# Designing a minibinder for a YacP-like NYN domain protein

The target is a YacP-like NYN domain protein from Verrucomicrobiota.

Target sequence: MAGARYLLIDAYNVICATDHLRDQLAGNLDGVRDQLAEQARAILDAEGVRVAMILDSPNDQLQVEHPFGSDRFEYLYAPAALAADGVIERIIQRASSPGDVTVVSNDNMIREATRARGAIALRPEELFEWIDACERRLSADARRRSQANAKDFRNGLDIELDL

Starting minibinder sequence: SADGREWAEILFLVSLLNLIVTVPRFFEEGIPRERQIEILRSFLSSQILGKFLSEEEVEEILARYAAASDEEAKALMERVMELLERRFDAQ

Co-folded model of the target and the binder:
């Protein structure tokens, strides 16, 4: 997605809108959350977009976890007083350029509010299309790197002996 | 990076907003002062805001809050929010 700097995923909403994730949800919210995160990681890896999955929390505080050890991919636990949509709204308000923010939700009201603030709104289907495109790009890059390494290896260049 | 600095500022401001909307609710909902103090300790010692206050500073703020009238308590928290903003800006 050209121009995106921040991707906000309304995580529970997306899970509930996605059949194979929803079907696994009973008793396994952490596992389904992590499965969505693994898929969304492709966007960070391919395009360098900072990703935040917005989750509900029983706590009063905004909390952050880093499932991959990167400060560029976060679980954001929305406090009950704000809820996920309140956190999303405030992030858009505070961004220096709201057009750099992309929000993913199946909730029409959240998407319309996002657009009204100058940010980009996607449906869950569009998120998975983006993920698929990023995964294809990463696979193509890996093949090019593998082919380049094989070419250098065959040529017997000093690169192989650069200790 | 510029993106990392902006994101940290966004999370800080959202956390501060959460505190800003919570304090008036104490008085609107009639929350007992001791419960208010427990909630404020949680906010001021949180993962995001707690980076900017020592444990000693948090307890001093809360001791002053406990002794304050309702209006003095609100004014104190406004000053605390300003202090947090200054310390965030100074890092």
């Amino acid at each position: 997605m050209a121009g995106a700097r921040y991707l906000l995923i309304d995580a529970y909403n997306v899970i509930c809108a996605t059949d194979h994730l929803r079907d696994q949800l009973a008793g396994n919210l952490d596992g389904v959350r992590d499965q969505l995160a693994e898929q969304a990681r492709a966007i960070l890896d391919a395009e360098g977009v900072r990703v935040a999955m917005i989750l509900d929390s029983p706590n009063d505080q905004l909390q952050v976890e880093h499932p991959f050890g990167s400060d560029r991919f976060e679980y954001l636990y929305a406090p009950a007083a704000l809820a996920a949509d309140g956190v999303i709204e405030r992030i858009i308000q505070r961004a220096s350029s709201p057009g750099d923010v992309t929000v993913v939700s199946n909730d029409n009201m959240i998407r319309e509010a996002t657009r009204a603030r100058g940010a980009i709104a996607l449906r869950p289907e569009e998120l998975f299309e983006w993920i698929d495109a990023c995964e294809r790009r990463l696979s193509a890059d890996a093949r090019r790197r593998s082919q380049a390494n094989a070419k250098d290896f065959r040529n017997g260049l000093d690169i192989e002996l650069d200790l | 990076s510029a993106d990392g600095r902006e994101w940290a500022e966004i999370l800080f401001l959202v956390s501060l907003l959460n505190l800003i909307v919570t304090v008036p609710r104490f008085f609107e909902e009639g929350i007992p002062r001791e419960r208010q103090i427990e909630i404020l300790r949680s906010f001021l010692s949180s993962q995001i805001l707690g980076k900017f206050l020592s444990e000693e500073e948090v307890e001093e703020i809360l001791a002053r809050y406990a002794a304050a009238s309702d209006e003095e308590a609100k004014a104190l928290m406004e000053r605390v929010m300003e202090l947090l903003e200054r310390r965030f800006d100074a890092q």

All structures here are computer models, and the effects on binding are predicted from them rather than measured.

## The first helix and the target's loops

Q: What does D3E, near the start of the binder's first helix, do?

A: It is expected to leave affinity about the same. Binder Asp3 only grazes target Arg5, Tyr6, Arg50 and Arg72. The longer Glu3 rests against Arg5 and forms salt bridges with Arg5 and Arg72, perhaps too exposed to water to add much. The starting design stays.

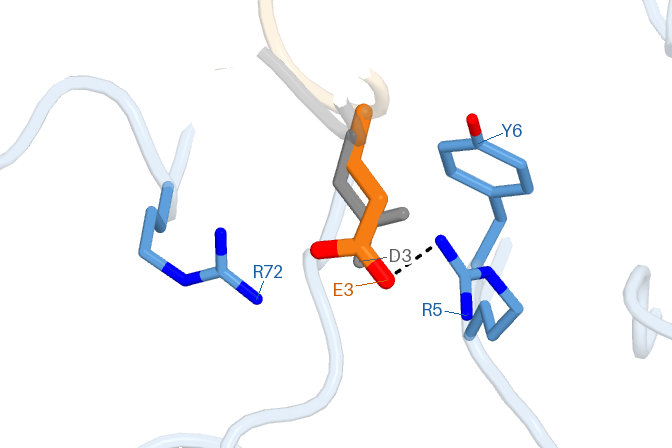
D3E, with the old side chain in gray, the new one in orange, and target Arg5, Tyr6 and Arg72 in blue. Each close-up shows one of several predicted models, with close polar atoms joined by dashes; the text counts only contacts that most of the models share.

Q: How does E9R, a charge reversal in the same helix, fare?

A: This mutation is expected to enhance affinity. Binder Glu9 has no lasting contact with the target, whereas Arg9 hydrogen-bonds to target Ser96 and the backbone of Arg94. Arginine's reach and hydrogen-bond donors probably help, though other contacts also shift, including a new salt bridge from binder Arg35 to target Asp60. This variant becomes the best design so far.

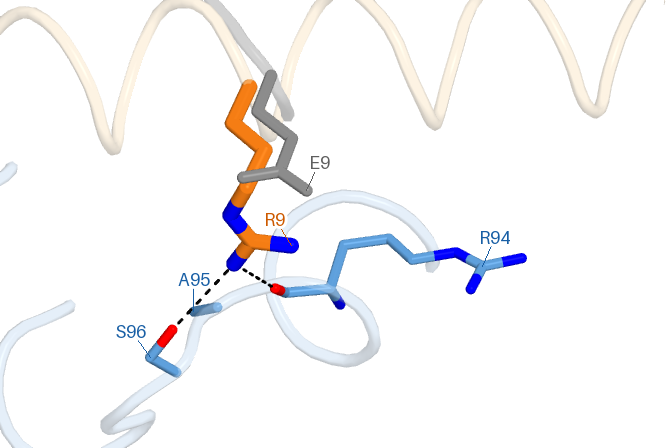
E9R beside target Arg94, Ala95 and Ser96.

Q: What follows from R25K, farther along the first helix?

A: Little change in affinity is expected. Binder Arg25 just brushes target Ala81, and Lys25 keeps the positive charge without finding a stable partner. There seems to be little to lose here, and the mutation is not kept.

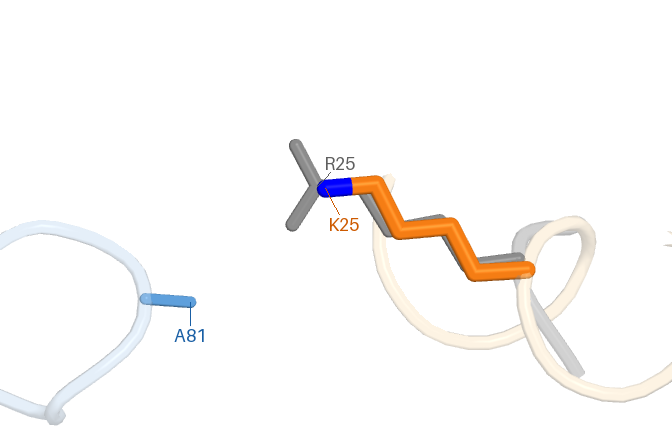
R25K near target Ala81.

## The second helix

Q: What happens with F43I in the binder's second helix?

A: It is expected to enhance affinity greatly. Binder Phe43 lies against target loop residues Asp60 and Gln61, while Ile43 touches just Asp60 in this model. Elsewhere, binder Glu6 gains contact with target Tyr6, and binder Leu11 with target Leu62, as some other contacts fade. A smaller hydrophobic side chain may let the helices settle better, but the contacts do not explain so large an effect. F43I is carried forward with E9R.

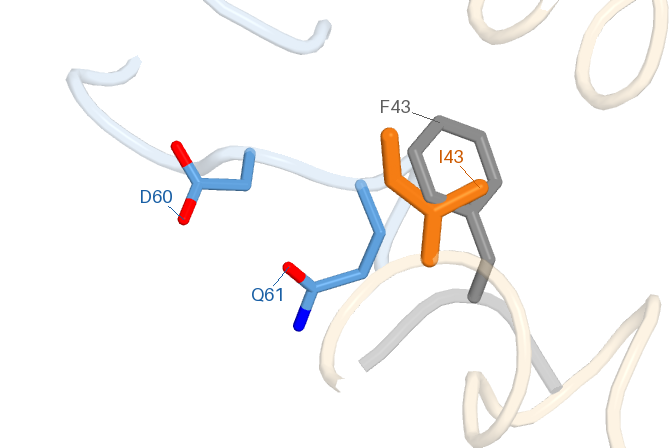
F43I beside target Asp60 and Gln61.

## Along the first helix

Q: What is the effect of W7H, which exchanges one aromatic side chain for another?

A: A large reduction in affinity is expected. Binder Trp7 nestles among target Tyr6, Leu8, Arg50, Ala52, Leu76 and Ile91, mostly strand residues, and hydrogen-bonds to Glu74. His7 keeps that bond and adds one to Arg50, but no longer reaches Leu8, Ala52, Leu76 or Ile91. Polar bonding apparently cannot replace the broad indole ring in this hydrophobic pocket. Trp7 stays.

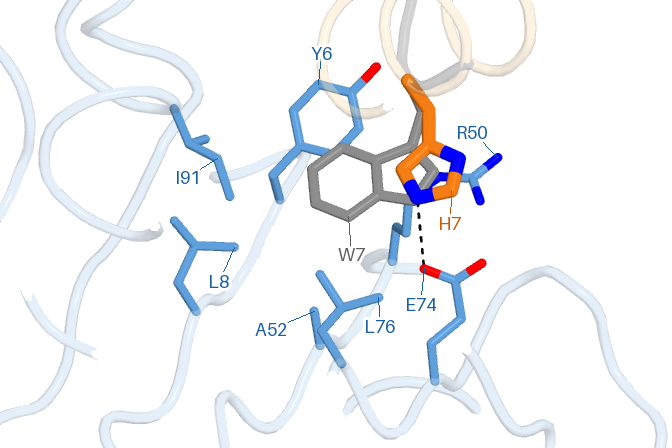
W7H among target Tyr6, Leu8, Arg50, Ala52, Glu74, Leu76 and Ile91.

Q: How does L17K, in the middle of the first helix, compare?

A: It is expected to reduce affinity sharply. Binder Leu17 leans on target Leu82 and Arg90. The lysine variant cannot be placed reliably on the target, so its contacts are unknown. Repulsion from target Arg90 and nearby Arg94 is a plausible cause, and the mutation is dropped.

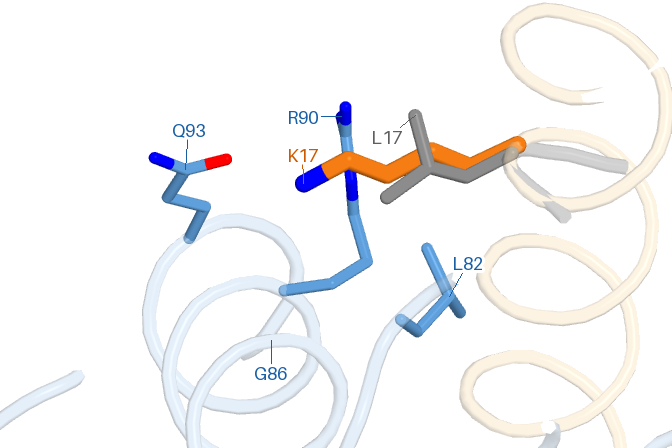
L17K laid onto the earlier design's pose, with target Leu82, Gly86, Arg90 and Gln93.

Q: What about G4W, near the binder's amino terminus?

A: This variant is expected to have reduced affinity. Binder Gly4 and Trp4 both make only glancing contact with target Arg50, so the large ring finds no pocket to fill. The contacts do not show why it does harm. Gly4 is retained.

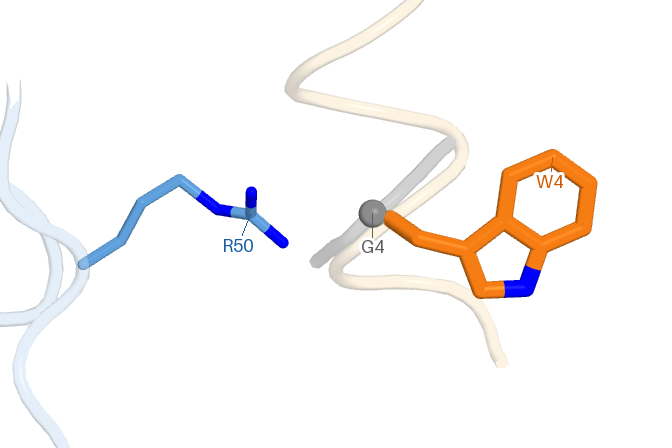
G4W near target Arg50.

Q: What does I10D do, replacing a hydrophobic residue with an acid?

A: Affinity is expected to hold roughly steady. Binder Ile10 touches target Ile91, Arg94 and Ala95, and Asp10 keeps only the Ile91 contact. Binder Val14 gains contact with Ile91, which may compensate, as may the positive charge of nearby target Arg94. The best design so far keeps Ile10.

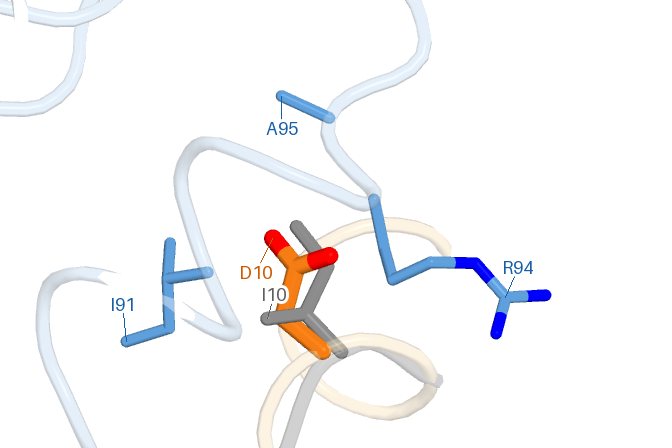
I10D beside target Ile91, Arg94 and Ala95.

Q: How does the binder respond to L17P?

A: The mutation is expected to reduce affinity greatly. Binder Pro17 still meets target Arg90 but lacks leucine's contact with Leu82, and binder Glu6 and Leu11 lose their hold on target Tyr6 and Leu62, respectively. Proline cannot donate a backbone hydrogen bond, so it probably disturbs the helix that carries much of the interface. It is not adopted.

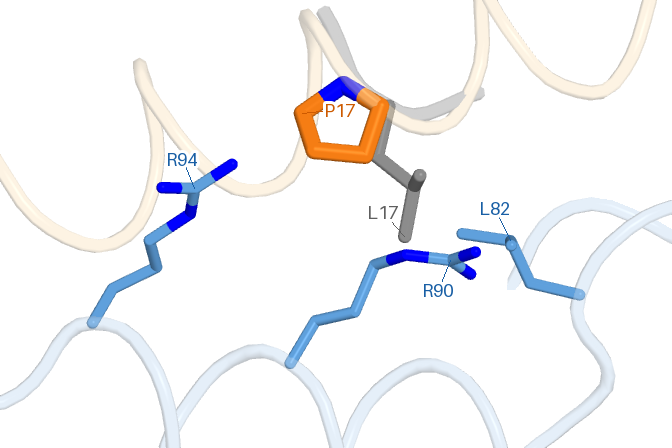
L17P with target Leu82, Arg90 and Arg94.

Q: What comes of E6N, early in the first helix?

A: Reduced affinity is expected. Binder Glu6 forms a salt bridge with target Arg5 and hydrogen bonds with Tyr6 and Ser96, whereas Asn6 merely skims Tyr6 and Ser96. Shorter and uncharged, asparagine seems unable to link these parts of the target. Glu6 remains.

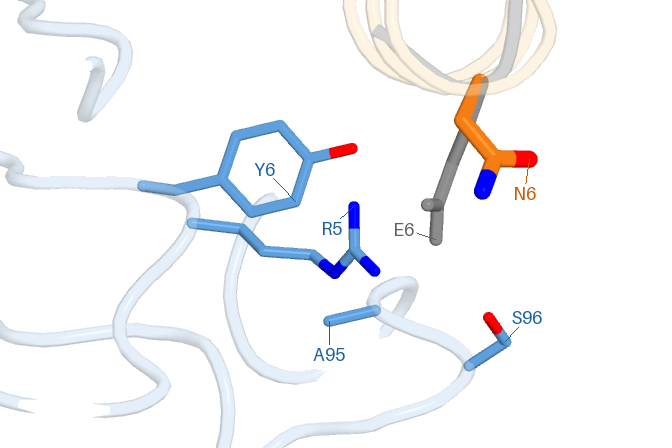
E6N among target Arg5, Tyr6, Ala95 and Ser96.

Q: What does V14I change?

A: It is expected to have little effect on affinity. Binder Val14 sits against target Leu62, Val87 and Arg90, and Ile14 keeps these neighbors while also reaching Ile91. The site appears to accept either branched hydrophobic residue without rewarding the extra carbon, and Val14 stays.

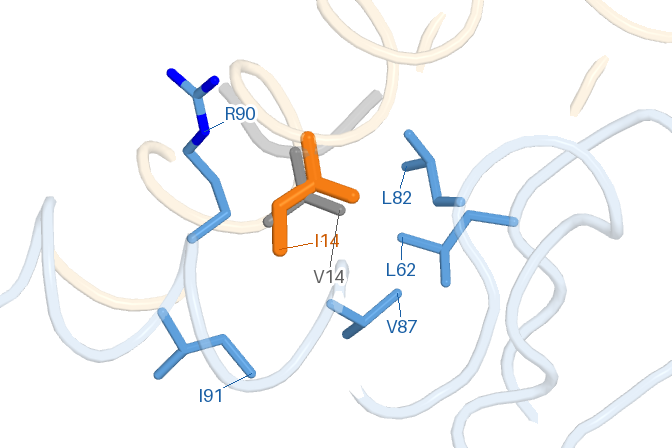
V14I among target Leu62, Leu82, Val87, Arg90 and Ile91.

## Around the target's Asp60 loop, strands and helix

Q: How does R35Y, in the binder's second helix, turn out?

A: No appreciable change in affinity is expected. In the best design so far, binder Arg35 only grazes target Asp60, and Tyr35 makes no consistent contact. The position seems peripheral, and the mutation is left behind.

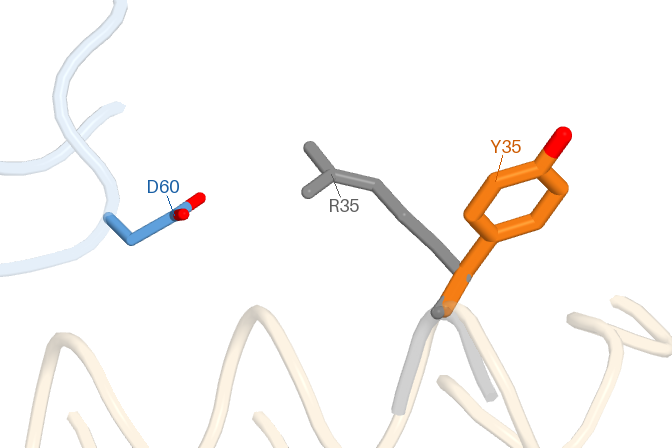
R35Y near target Asp60.

Q: What is the result of L11R in the first helix?

A: It is expected to reduce affinity substantially. Binder Leu11 makes hydrophobic contact with target Leu62 and Leu76. Arg11 keeps Leu76 and forms a salt bridge with target Glu74, but loses Leu62. The cost of putting a long, charged side chain in this nonpolar patch probably outweighs the new bridge. Leu11 is kept.

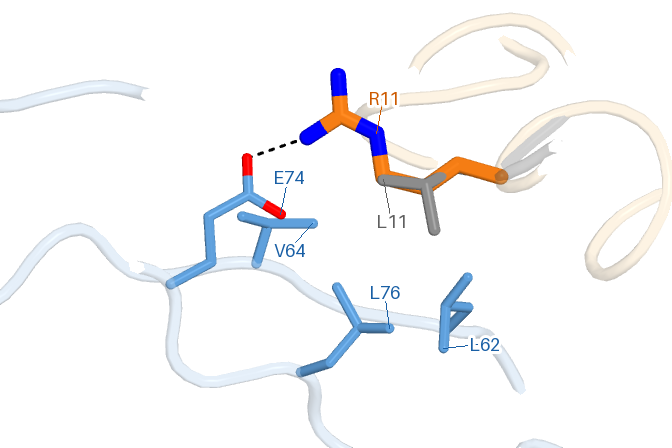
L11R with target Leu62, Val64, Glu74 and Leu76.

Q: And what does L17D do?

A: This mutation is expected to enhance affinity. Binder Asp17 gives up leucine's contact with target Leu82, stays against Arg90, and forms salt bridges with Arg90 and Arg94 on the target's helix. Matching their positive charge is the likely benefit, which also fits the poor result for lysine, while proline offers no charge and may distort the backbone. L17D joins E9R and F43I in the best design so far.

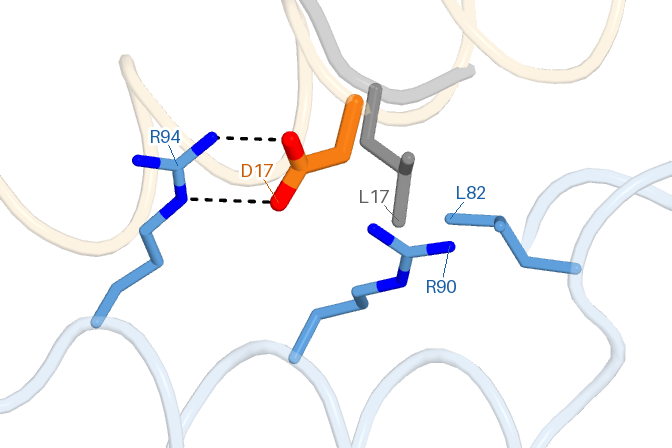
L17D with target Leu82, Arg90 and Arg94.

## The ends of the first helix

Q: How does R25K fare with Ile43 and Asp17 now in the binder?

A: Affinity is again expected to stay about level. Binder Lys25 now hydrogen-bonds to the backbone of target Ala81, which Arg25 hardly reaches. A bond from a flexible side chain at the rim may be worth little, and Arg25 stays.

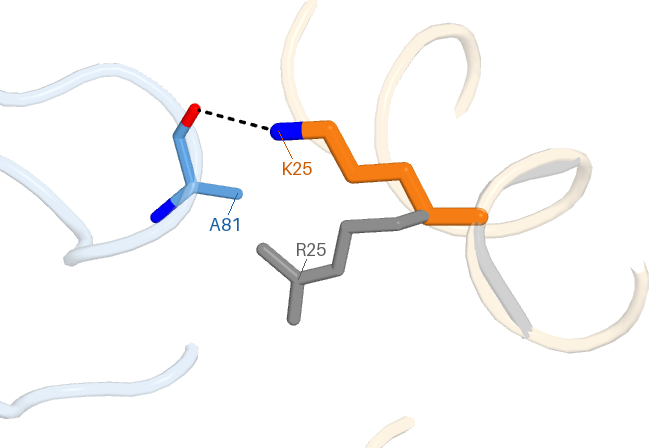
R25K beside target Ala81.

Q: What does D3E do in this same background?

A: It is expected to leave affinity essentially unchanged. Binder Asp3 already has a salt bridge with target Arg5 here. Glu3 preserves it, lies against Arg5 and adds a backbone hydrogen bond to target Tyr6. Either acid seems to serve, and Asp3 is retained.

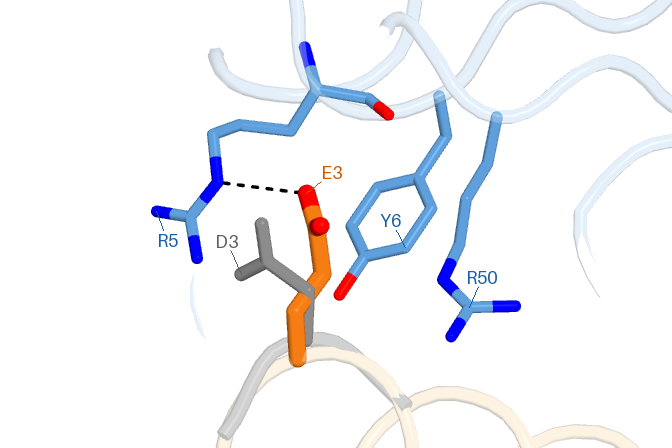
D3E with target Arg5, Tyr6 and Arg50.

## Around target Leu62 and Val64

Q: What happens with Q47S, in the loop before the binder's third helix?

A: Similar affinity is expected. Binder Gln47 rests on target Val64 and hydrogen-bonds to its backbone, while the shorter Ser47 has no persistent contact. Neighboring binder Ile48 gains contact with Val64, which may offset the loss. The mutation is not carried forward.

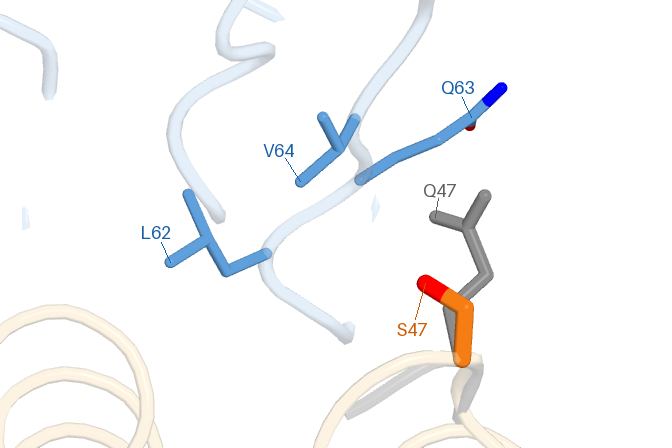
Q47S beside target Leu62, Gln63 and Val64.

Q: How does L11V, in the first helix, compare?

A: It is expected to make little difference to affinity. In the best design so far, binder Leu11 contacts target Leu76, whereas Val11 only brushes Leu62 and Val64. Taken with L11R, this suggests that staying compact and nonpolar matters more here than a particular contact. Leu11 stays.

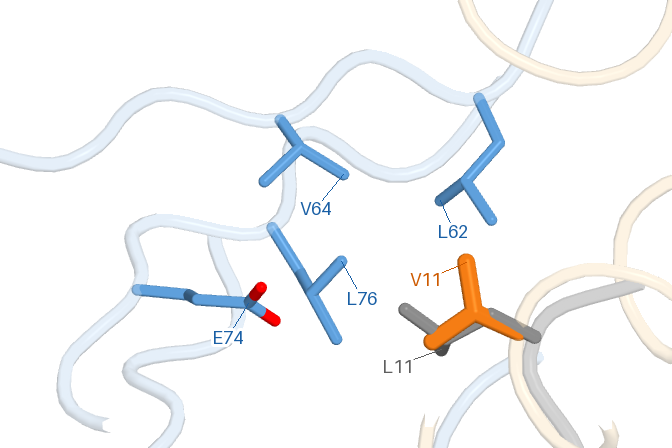
L11V with target Leu62, Val64, Glu74 and Leu76.

## The whole interface

The best design overall combines E9R, F43I and L17D, which together are expected to enhance affinity greatly over the starting design. Its interface is predicted with confidence.

Final sequence: SADGREWARILFLVSLDNLIVTVPRFFEEGIPRERQIEILRSILSSQILGKFLSEEEVEEILARYAAASDEEAKALMERVMELLERRFDAQ

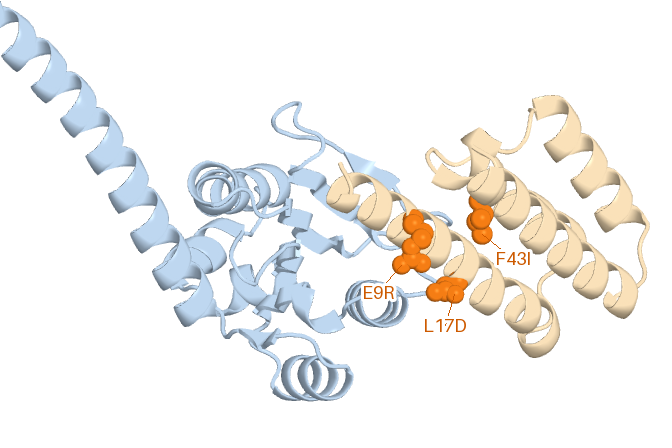
The final complex, with the target in pale blue, the binder in pale orange, and the side chains changed by E9R, L17D and F43I as orange spheres.

The predictions favor a binder whose first helix lays hydrophobic side chains across the target's strands and adjoining helix. Binder position 7 calls for a large aromatic residue, with tryptophan filling the pocket around target Leu8, Ala52, Leu76 and Ile91 while bonding to Glu74. Nearby, leucine or valine suits binder position 11, and valine or isoleucine suits position 14. On the second helix, isoleucine is strongly preferred to phenylalanine at position 43, against the target's Asp60 loop.

Around this core, the models favor polar side chains matched in reach and charge: binder Glu6 toward target Ser96, binder Arg9 toward target Ser96 and the Arg94 backbone, and binder Asp17 facing target Arg90 and Arg94. Binder positions 3, 10, 25, 35 and 47 tolerate the substitutions tried, and an extra contact at the rim does not by itself raise predicted affinity.

The predictions argue against histidine at binder position 7, arginine at 11, and lysine or proline at 17, and less strongly against tryptophan at 4 and asparagine at 6.